User: The target is a DUF1828 domain-containing protein from the Terrabacteria group, possibly a single domain of it.

Target sequence: MLDLYEAVKNCKLGAFLRTFENRIIITTLIFFKNYDESVALYIEPTDEENTYIISDCHSVTDYWETMYINPDDFKEQISKIGISFEDRCFNSKIYATNEQDLHSSIWRFIEKLFLLANIELLK

Starting nanobody sequence: QVQLQESGGGLVQAGGSLRLSCAASGYTVSDARNGWYRQAPGKEREFVAAINWAGSTNYADSVKGRFTISRDNAKNTVYLQMNSLKPEDTAVYYCAAKLLSGDGRRYWGQGTQVTVSS

Modelled complex:
Amino acid sequence: MLDLYEAVKNCKLGAFLRTFENRIIITTLIFFKNYDESVALYIEPTDEENTYIISDCHSVTDYWETMYINPDDFKEQISKIGISFEDRCFNSKIYATNEQDLHSSIWRFIEKLFLLANIELLK
Amino acid sequence: QVQLQESGGGLVQAGGSLRLSCAASGYTVSDARNGWYRQAPGKEREFVAAINWAGSTNYADSVKGRFTISRDNAKNTVYLQMNSLKPEDTAVYYCAAKLLSGDGRRYWGQGTQVTVSS
């Protein structure tokens, strides 16, 4: 059984972790271009074993708003990235039974967030 | 229930200063991204400044170096110190919050008018 808190901590994403309700909130040391706020993430378990939801905590939508990027101008490019969007958050469902798989899934998610943040370059 | 109440707006001469306050209730300001937005007549509402749960700040280019966002966790209050005000800073200023535990909904205050005369 994966200890989610310790596994996330060992990913070494940065500044600190905080638990809020059933979520592990990660304040990373990762920054989008020309932006002074670090990327935040949360990970929470689901009812399914070894299955988690990871979310960007509005990091991308906050970035777009701050940088005056209108997502309506990039709908096709956003859809090609293949990431779920609900309630102003980008989300993914991940499956992991060990730390290595969890870390890989987290970094793949972060990669998608960078594509979204740089959506203007994908035009 | 989340409530945000702005205060501190008014009329000020160009080059002057104002300090806006946003008293928050229904959530803890350190558990949210708190921000200030403004809307001038005939324009869309625009981002001014934000302070997130970790204390990191971000500013619109037009206000960098002149405005400072801060918070007082004990008073559950967010501030915007506005220095070197210009006529183009004239707008209704809104406090806003997005909670870490929420569904991405942004909560808004009622707004406070800032008018900068030449």

Advisor: All structures and binding effects here are computed estimates, and none has been tested by experiment.

User: Numbering each chain sequentially, does S101D in the nanobody's CDR3 impair binding?

Advisor: Yes, predicted binding is impaired. S101 rests against the target's F20, and with aspartate the model finds no reliable binding pose. A charged group probably sits poorly beside that aromatic ring.

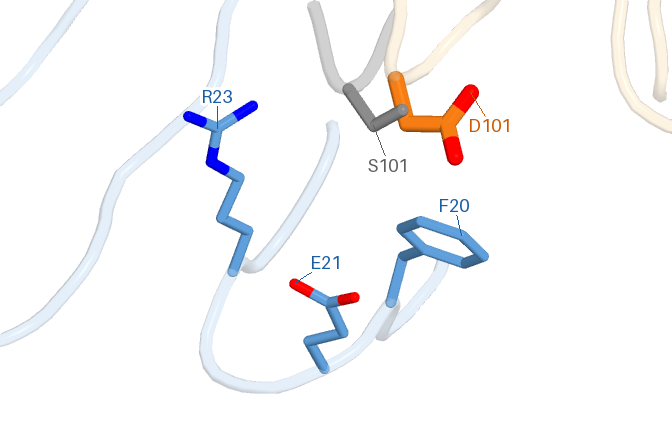
S101D near the target's F20, E21 and R23, with the old side chain in gray, the new one in orange and target residues in blue. In every panel, a dashed line is a polar contact in that particular model; only those that persist from model to model count as bonds in the text.

User: Would S101E strengthen the grip?

Advisor: No, it is predicted to weaken the grip sharply, again leaving no dependable pose. Glutamate brings the same charge on a longer side chain, which suggests that extra reach only worsens the fit near the target's F20.

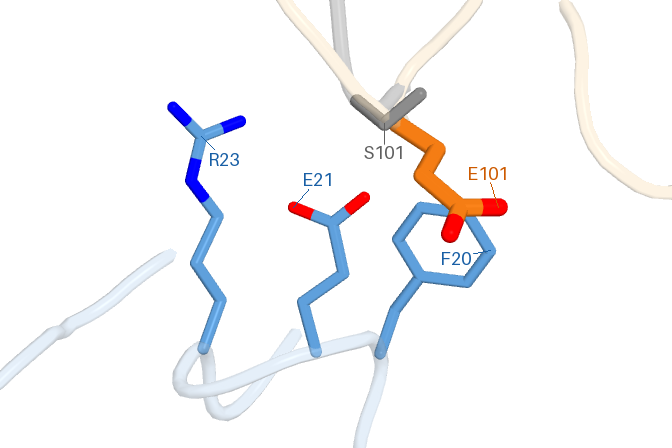
S101E overlaid on the baseline pose, with the target's F20, E21 and R23.

User: Would the N52L variant, in CDR2, hurt the grip?

Advisor: Yes, it is expected to weaken binding greatly. N52 only grazes the target's E37 and S38, yet the leucine variant cannot be placed with confidence. Those light contacts explain little, though a greasy side chain may be unwelcome beside this polar loop.

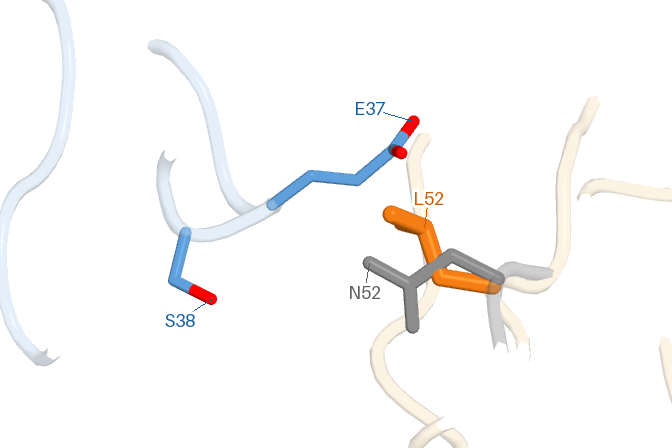
N52L overlaid on the baseline pose, with the target's E37 and S38.

User: Does R33H in CDR1 impair binding?

Advisor: Yes, modelled binding is impaired. R33 hydrogen-bonds to the target's Y35 and T66, and lies against E37 and D62, forming salt bridges with both. With histidine the pose becomes uncertain. Being shorter and mostly neutral, it probably cannot span this acidic patch.

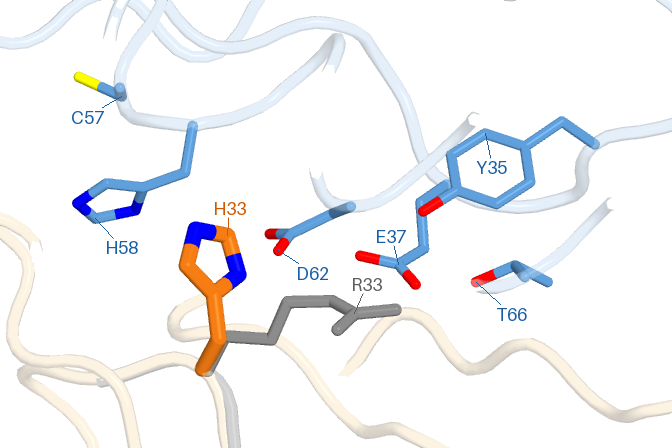
R33H overlaid on the baseline pose, with the target's Y35, E37, C57, H58, D62 and T66.

User: Would L99I in CDR3 strengthen the grip?

Advisor: No, the predicted grip is weaker. L99 merely brushes the target's H58, so its contacts do not explain why isoleucine yields no trustworthy pose. Leucine may instead help shape the CDR3 loop.

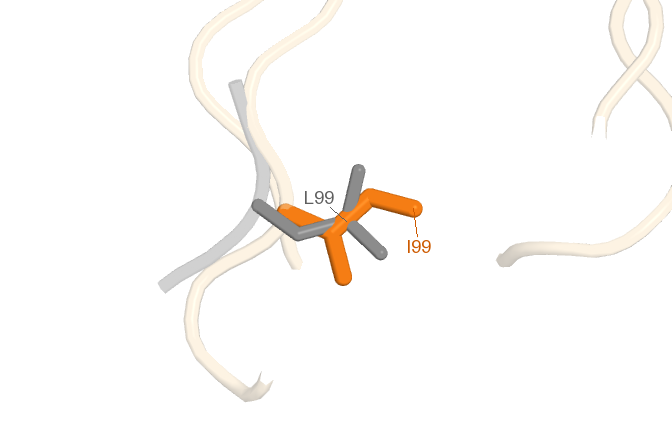
L99I, with no target residue close enough to be drawn.

User: Would a variant combining S56T in CDR2 with R106E in CDR3 hurt the grip?

Advisor: No, the pair is predicted to improve it, and this becomes the baseline. R106 has a salt bridge to the target's E65 but sits near the like-charged R88. E106 gives up that bridge to lie against R88 and pair with it. T56 keeps serine's contact with the target's E37 and adds D36.

Elsewhere, the binder's W53 gains contact with the target's T27, while its K98 stops packing against D62. Turning repulsion into attraction plausibly helps, but this variant cannot divide the credit between the swaps.

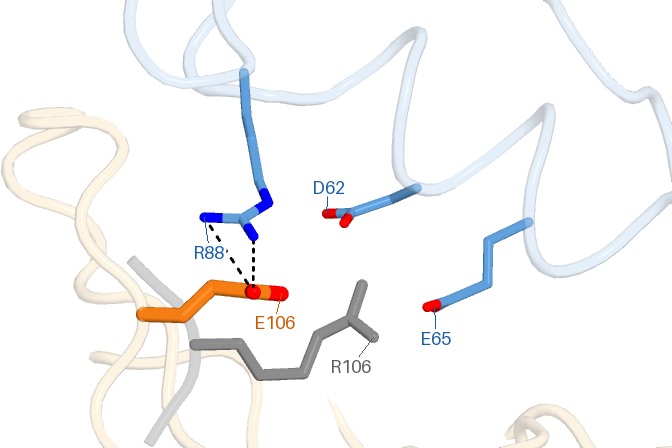
R106E with the target's D62, E65 and R88.

User: Does S101G impair binding?

Advisor: No, it improves predicted binding and joins the baseline. Serine now touches the target's F20 and makes a backbone hydrogen bond to R23. Glycine keeps only the bond, and the binder's W53 also loses contact with the target's T27.

Lost contacts do not explain a gain. Taken with the aspartate and glutamate results, it suggests that this spot favors minimal bulk or a freer backbone.

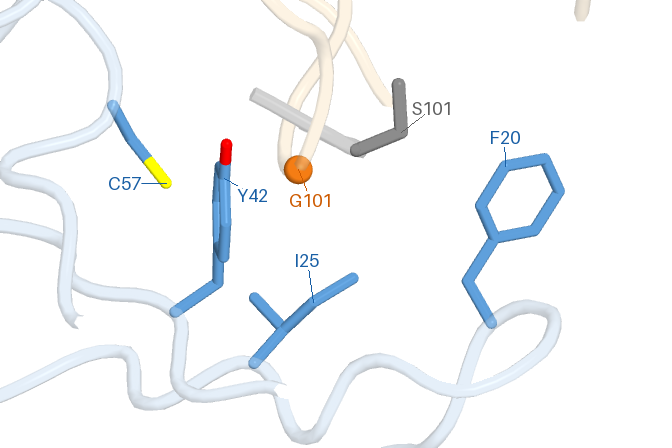
S101G with the target's F20, I25, Y42 and C57.

User: Would L99Y strengthen the grip?

Advisor: No, the modelled grip is far weaker. In this baseline L99 makes a backbone hydrogen bond to the target's H58, whereas tyrosine holds no lasting contact and the pose shifts.

The binder loses R33's salt bridge to the target's E65, W53's contact with H58 and T56's with E37. Its D103 gains a backbone bond to the target's R23, but its E106 ends up near the like-charged D62. The ring may distort CDR3.

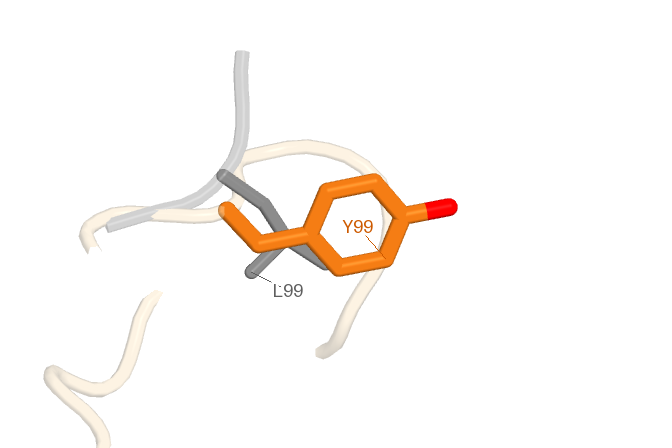
L99Y with the baseline overlaid on the variant's pose and no target residue close enough to be drawn.

User: Would the L99V variant hurt the grip?

Advisor: Yes, it is expected to weaken binding greatly. The backbone bond to the target's H58 goes and the pose moves again. The binder's N52, K98 and G101 find new hydrogen bonds, but its D31 loses a salt bridge to the target's R18, and its W53 leaves A40 and H58.

Larger, smaller and differently branched replacements all fare worse, so leucine's particular shape probably supports the loop.

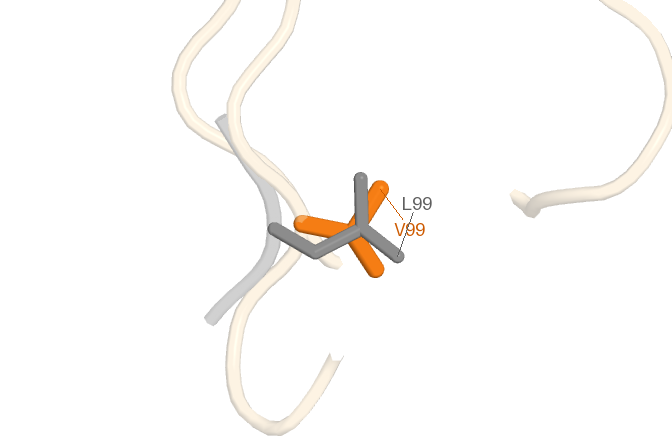
L99V with the baseline overlaid on the variant's pose and no target residue close enough to be drawn.

User: Does R33Y together with D103P in CDR3 impair binding?

Advisor: Yes, predicted binding is severely impaired, with no convincing pose. R33 here forms salt bridges to the target's E37, D62 and E65, plus hydrogen bonds to Y35 and T66. D103 only skims the target's R23, E86, D87 and C89. Tyrosine removes the positive charge and proline restricts the backbone, so either swap could be responsible.

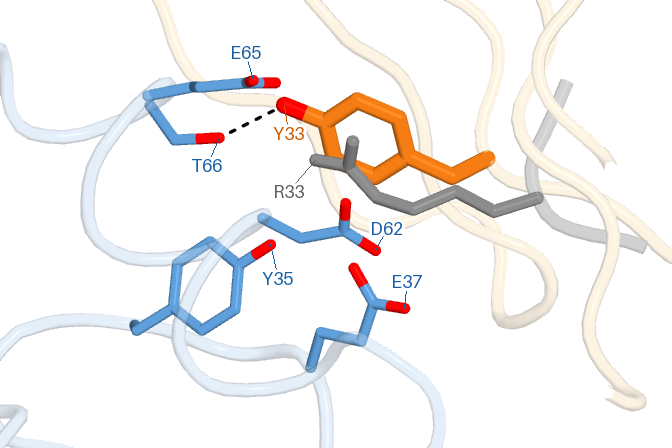
R33Y with the target's Y35, E37, D62, E65 and T66.

User: Would E106R strengthen the grip?

Advisor: No, it is predicted to weaken it sharply. E106 pairs with the target's R88, despite lying near the acidic E65, and restoring arginine leaves no reliable pose. Because T56 stays in place, this isolates position 106 and supports the inference that complementing R88 matters more than pairing with E65.

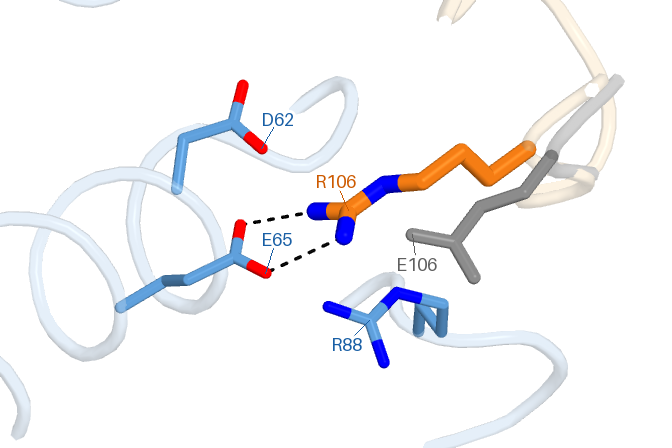
E106R with the target's D62, E65 and R88.

User: Would the variant with G104L and R105N, both in CDR3, hurt the grip?

Advisor: Yes, computed binding is much weaker. G104 lightly touches the target's H58, D87, R88 and C89. Leucine presses against H58 and C89 and makes a backbone bond to H58, while N105 loses arginine's faint contact with D87.

Meanwhile, the binder's L99 and G101 lose their backbone bonds to the target's H58 and R23, and its W53 leaves H58. The new contacts may displace more useful ones, though neither swap can be blamed alone.

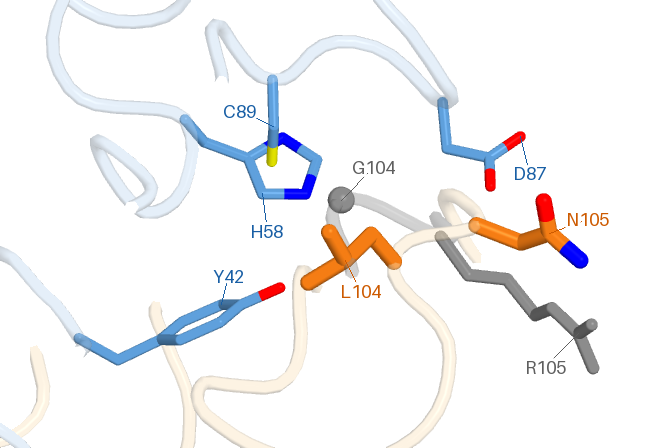
G104L and R105N with the target's Y42, H58, D87 and C89.

User: Does D31A in CDR1 impair binding?

Advisor: Yes, the prediction is a large loss of binding. D31 forms a salt bridge with the target's R18, which alanine hardly reaches. The binder's K98 gains a bridge to the target's E65, while its framework residue F47 loses contact there. The charge pair with R18 looks like an important anchor.

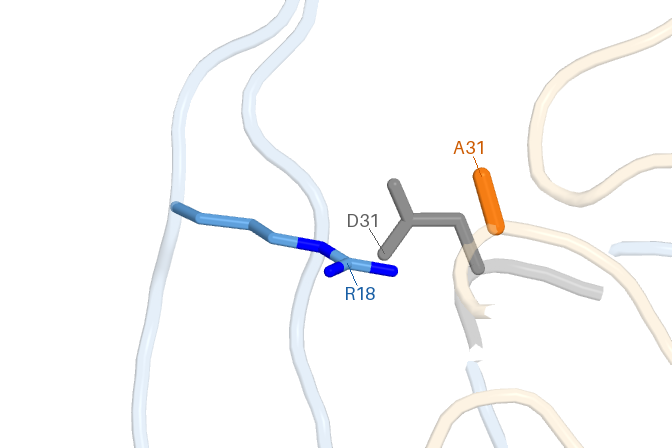
D31A with the target's R18.

User: Would K98F in CDR3 strengthen the grip?

Advisor: Yes, it strengthens predicted binding and is carried into the baseline. K98 lies against the target's H58 and forms a salt bridge with D62. Phenylalanine gives up the bridge, packs against both H58 and R88, and adds a backbone bond to H58. A neutral ring probably suits these flat side chains better than a positive charge does.

The binder's W53 trades the target's H58 for T27, and its N58 gains a hydrogen bond to D36. Its E106 is no longer near the target's E65, though its R33 now lies near the like-charged R88.

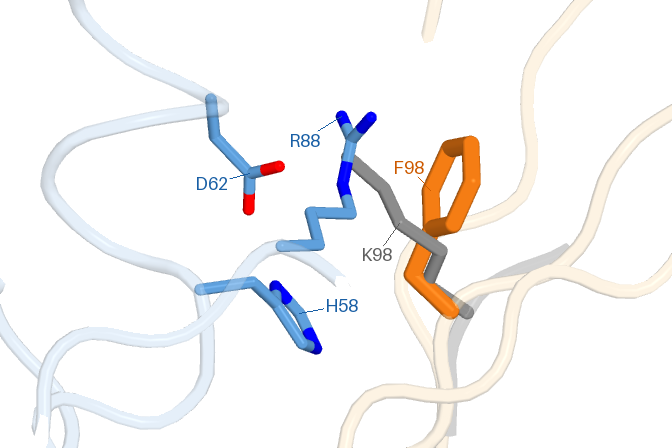
K98F with the target's H58, D62 and R88.

User: Would the L100V variant, also in CDR3, hurt the grip?

Advisor: Yes, it is expected to weaken binding. L100 nestles against I25 and T27 on a target strand, whereas valine only grazes I25 and a few neighbors. The binder's N58 also loses its bond to the target's D36. Valine seems too short to fill the space.

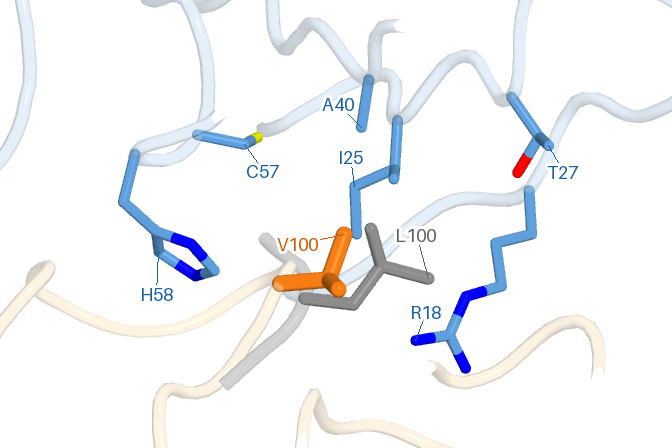
L100V with the target's R18, I25, T27, A40, C57 and H58.

User: Does L100F impair binding?

Advisor: Yes, modelled binding is heavily impaired. Phenylalanine keeps contact with the target's I25 but exchanges T27 for A40. That modest change hardly explains so large a drop. Since both valine and phenylalanine lose leucine's packing on T27, shape probably matters as well as hydrophobicity.

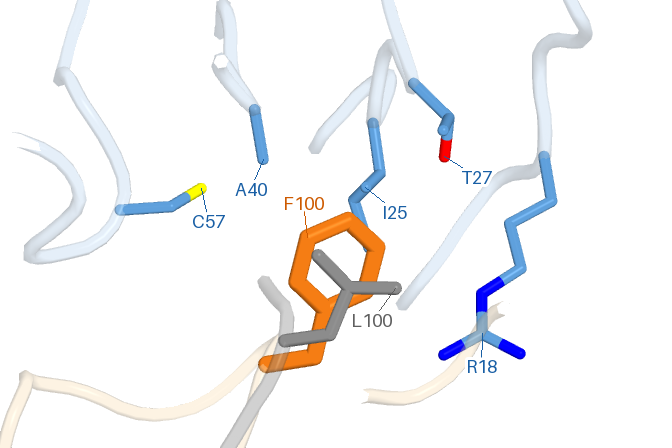
L100F with the target's R18, I25, T27, A40 and C57.

User: Would T56R strengthen the grip?

Advisor: No, the predicted grip is far weaker. T56 sits against the target's D36 and E37, and although arginine complements their charge, no dependable pose emerges. Serine and threonine are both accommodated, so the position may have room only for a small side chain.

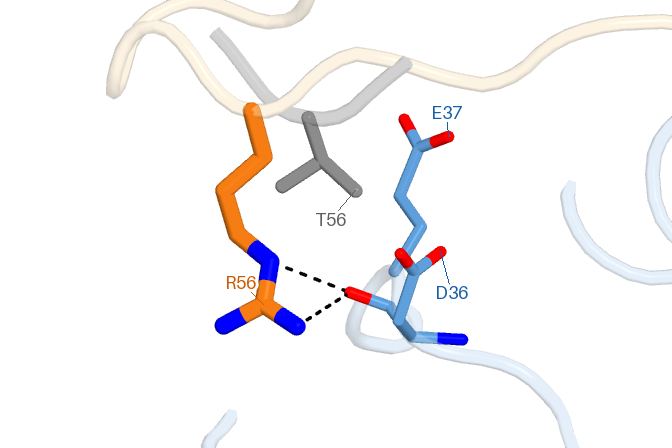
T56R with the target's D36 and E37.

User: Would the D31Q variant hurt the grip?

Advisor: Yes, it is predicted to weaken binding greatly. The salt bridge to the target's R18 disappears, glutamine finds no stable partner, and the pose shifts. The binder's W53 loses the target's T27, and its T56 and N58 both lose D36. Together with the alanine result, this suggests that the position needs a negative charge and that polarity alone is insufficient.

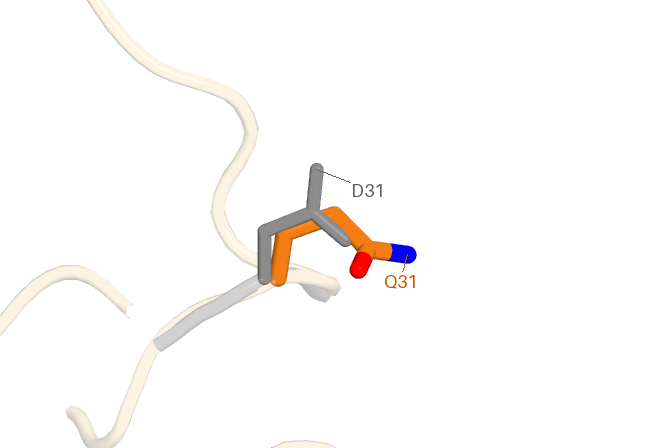
D31Q with the baseline overlaid on the variant's pose and no target residue close enough to be drawn.

User: Which design comes out best overall?

Advisor: The one carrying S56T, K98F, S101G and R106E. It is predicted to bind far better than the starting nanobody, with a confidently modelled interface.

Final sequence: QVQLQESGGGLVQAGGSLRLSCAASGYTVSDARNGWYRQAPGKEREFVAAINWAGTTNYADSVKGRFTISRDNAKNTVYLQMNSLKPEDTAVYYCAAFLLGGDGREYWGQGTQVTVSS

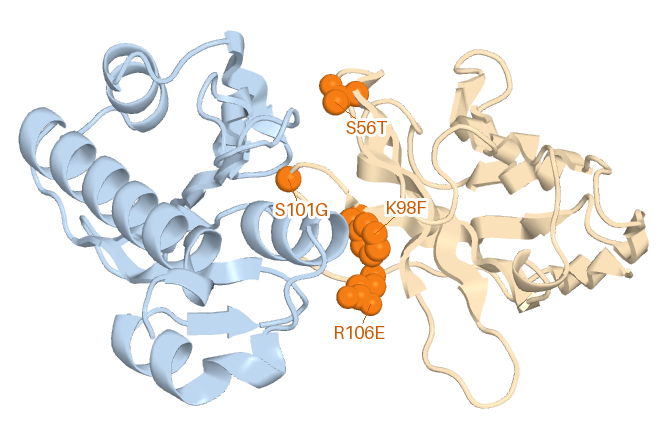
The whole final complex, with the target in pale blue, the binder in pale orange and the side chains that differ from the start as orange spheres.

User: What does this target want from a binder?

Advisor: The predictions favor three well-placed charges on the binder: D31 facing the target's R18, E106 facing R88, and R33 reaching into the acidic patch of E37, D62 and E65.

They also favor closely fitted nonpolar side chains, with the binder's F98 against the target's H58 and R88, L100 against I25 and T27, and W53 against T27 and A40. Leucine at binder position 99 and glycine at 101 appear to help the CDR3 backbone bond to the target's H58 and R23.

The binder's compact, polar N52, T56 and N58 meet the target's D36 and E37 loop. Its framework residues Y37 and F47 cover the helix bearing E65 and T66, although these two, like W53 and N58, are never varied.

The predictions argue against neutralizing binder positions 31 or 33, or placing a positive charge at 106, an acid at 101, leucine at 52 or arginine at 56. They also disfavor replacing the leucines at 99 and 100, even with close relatives.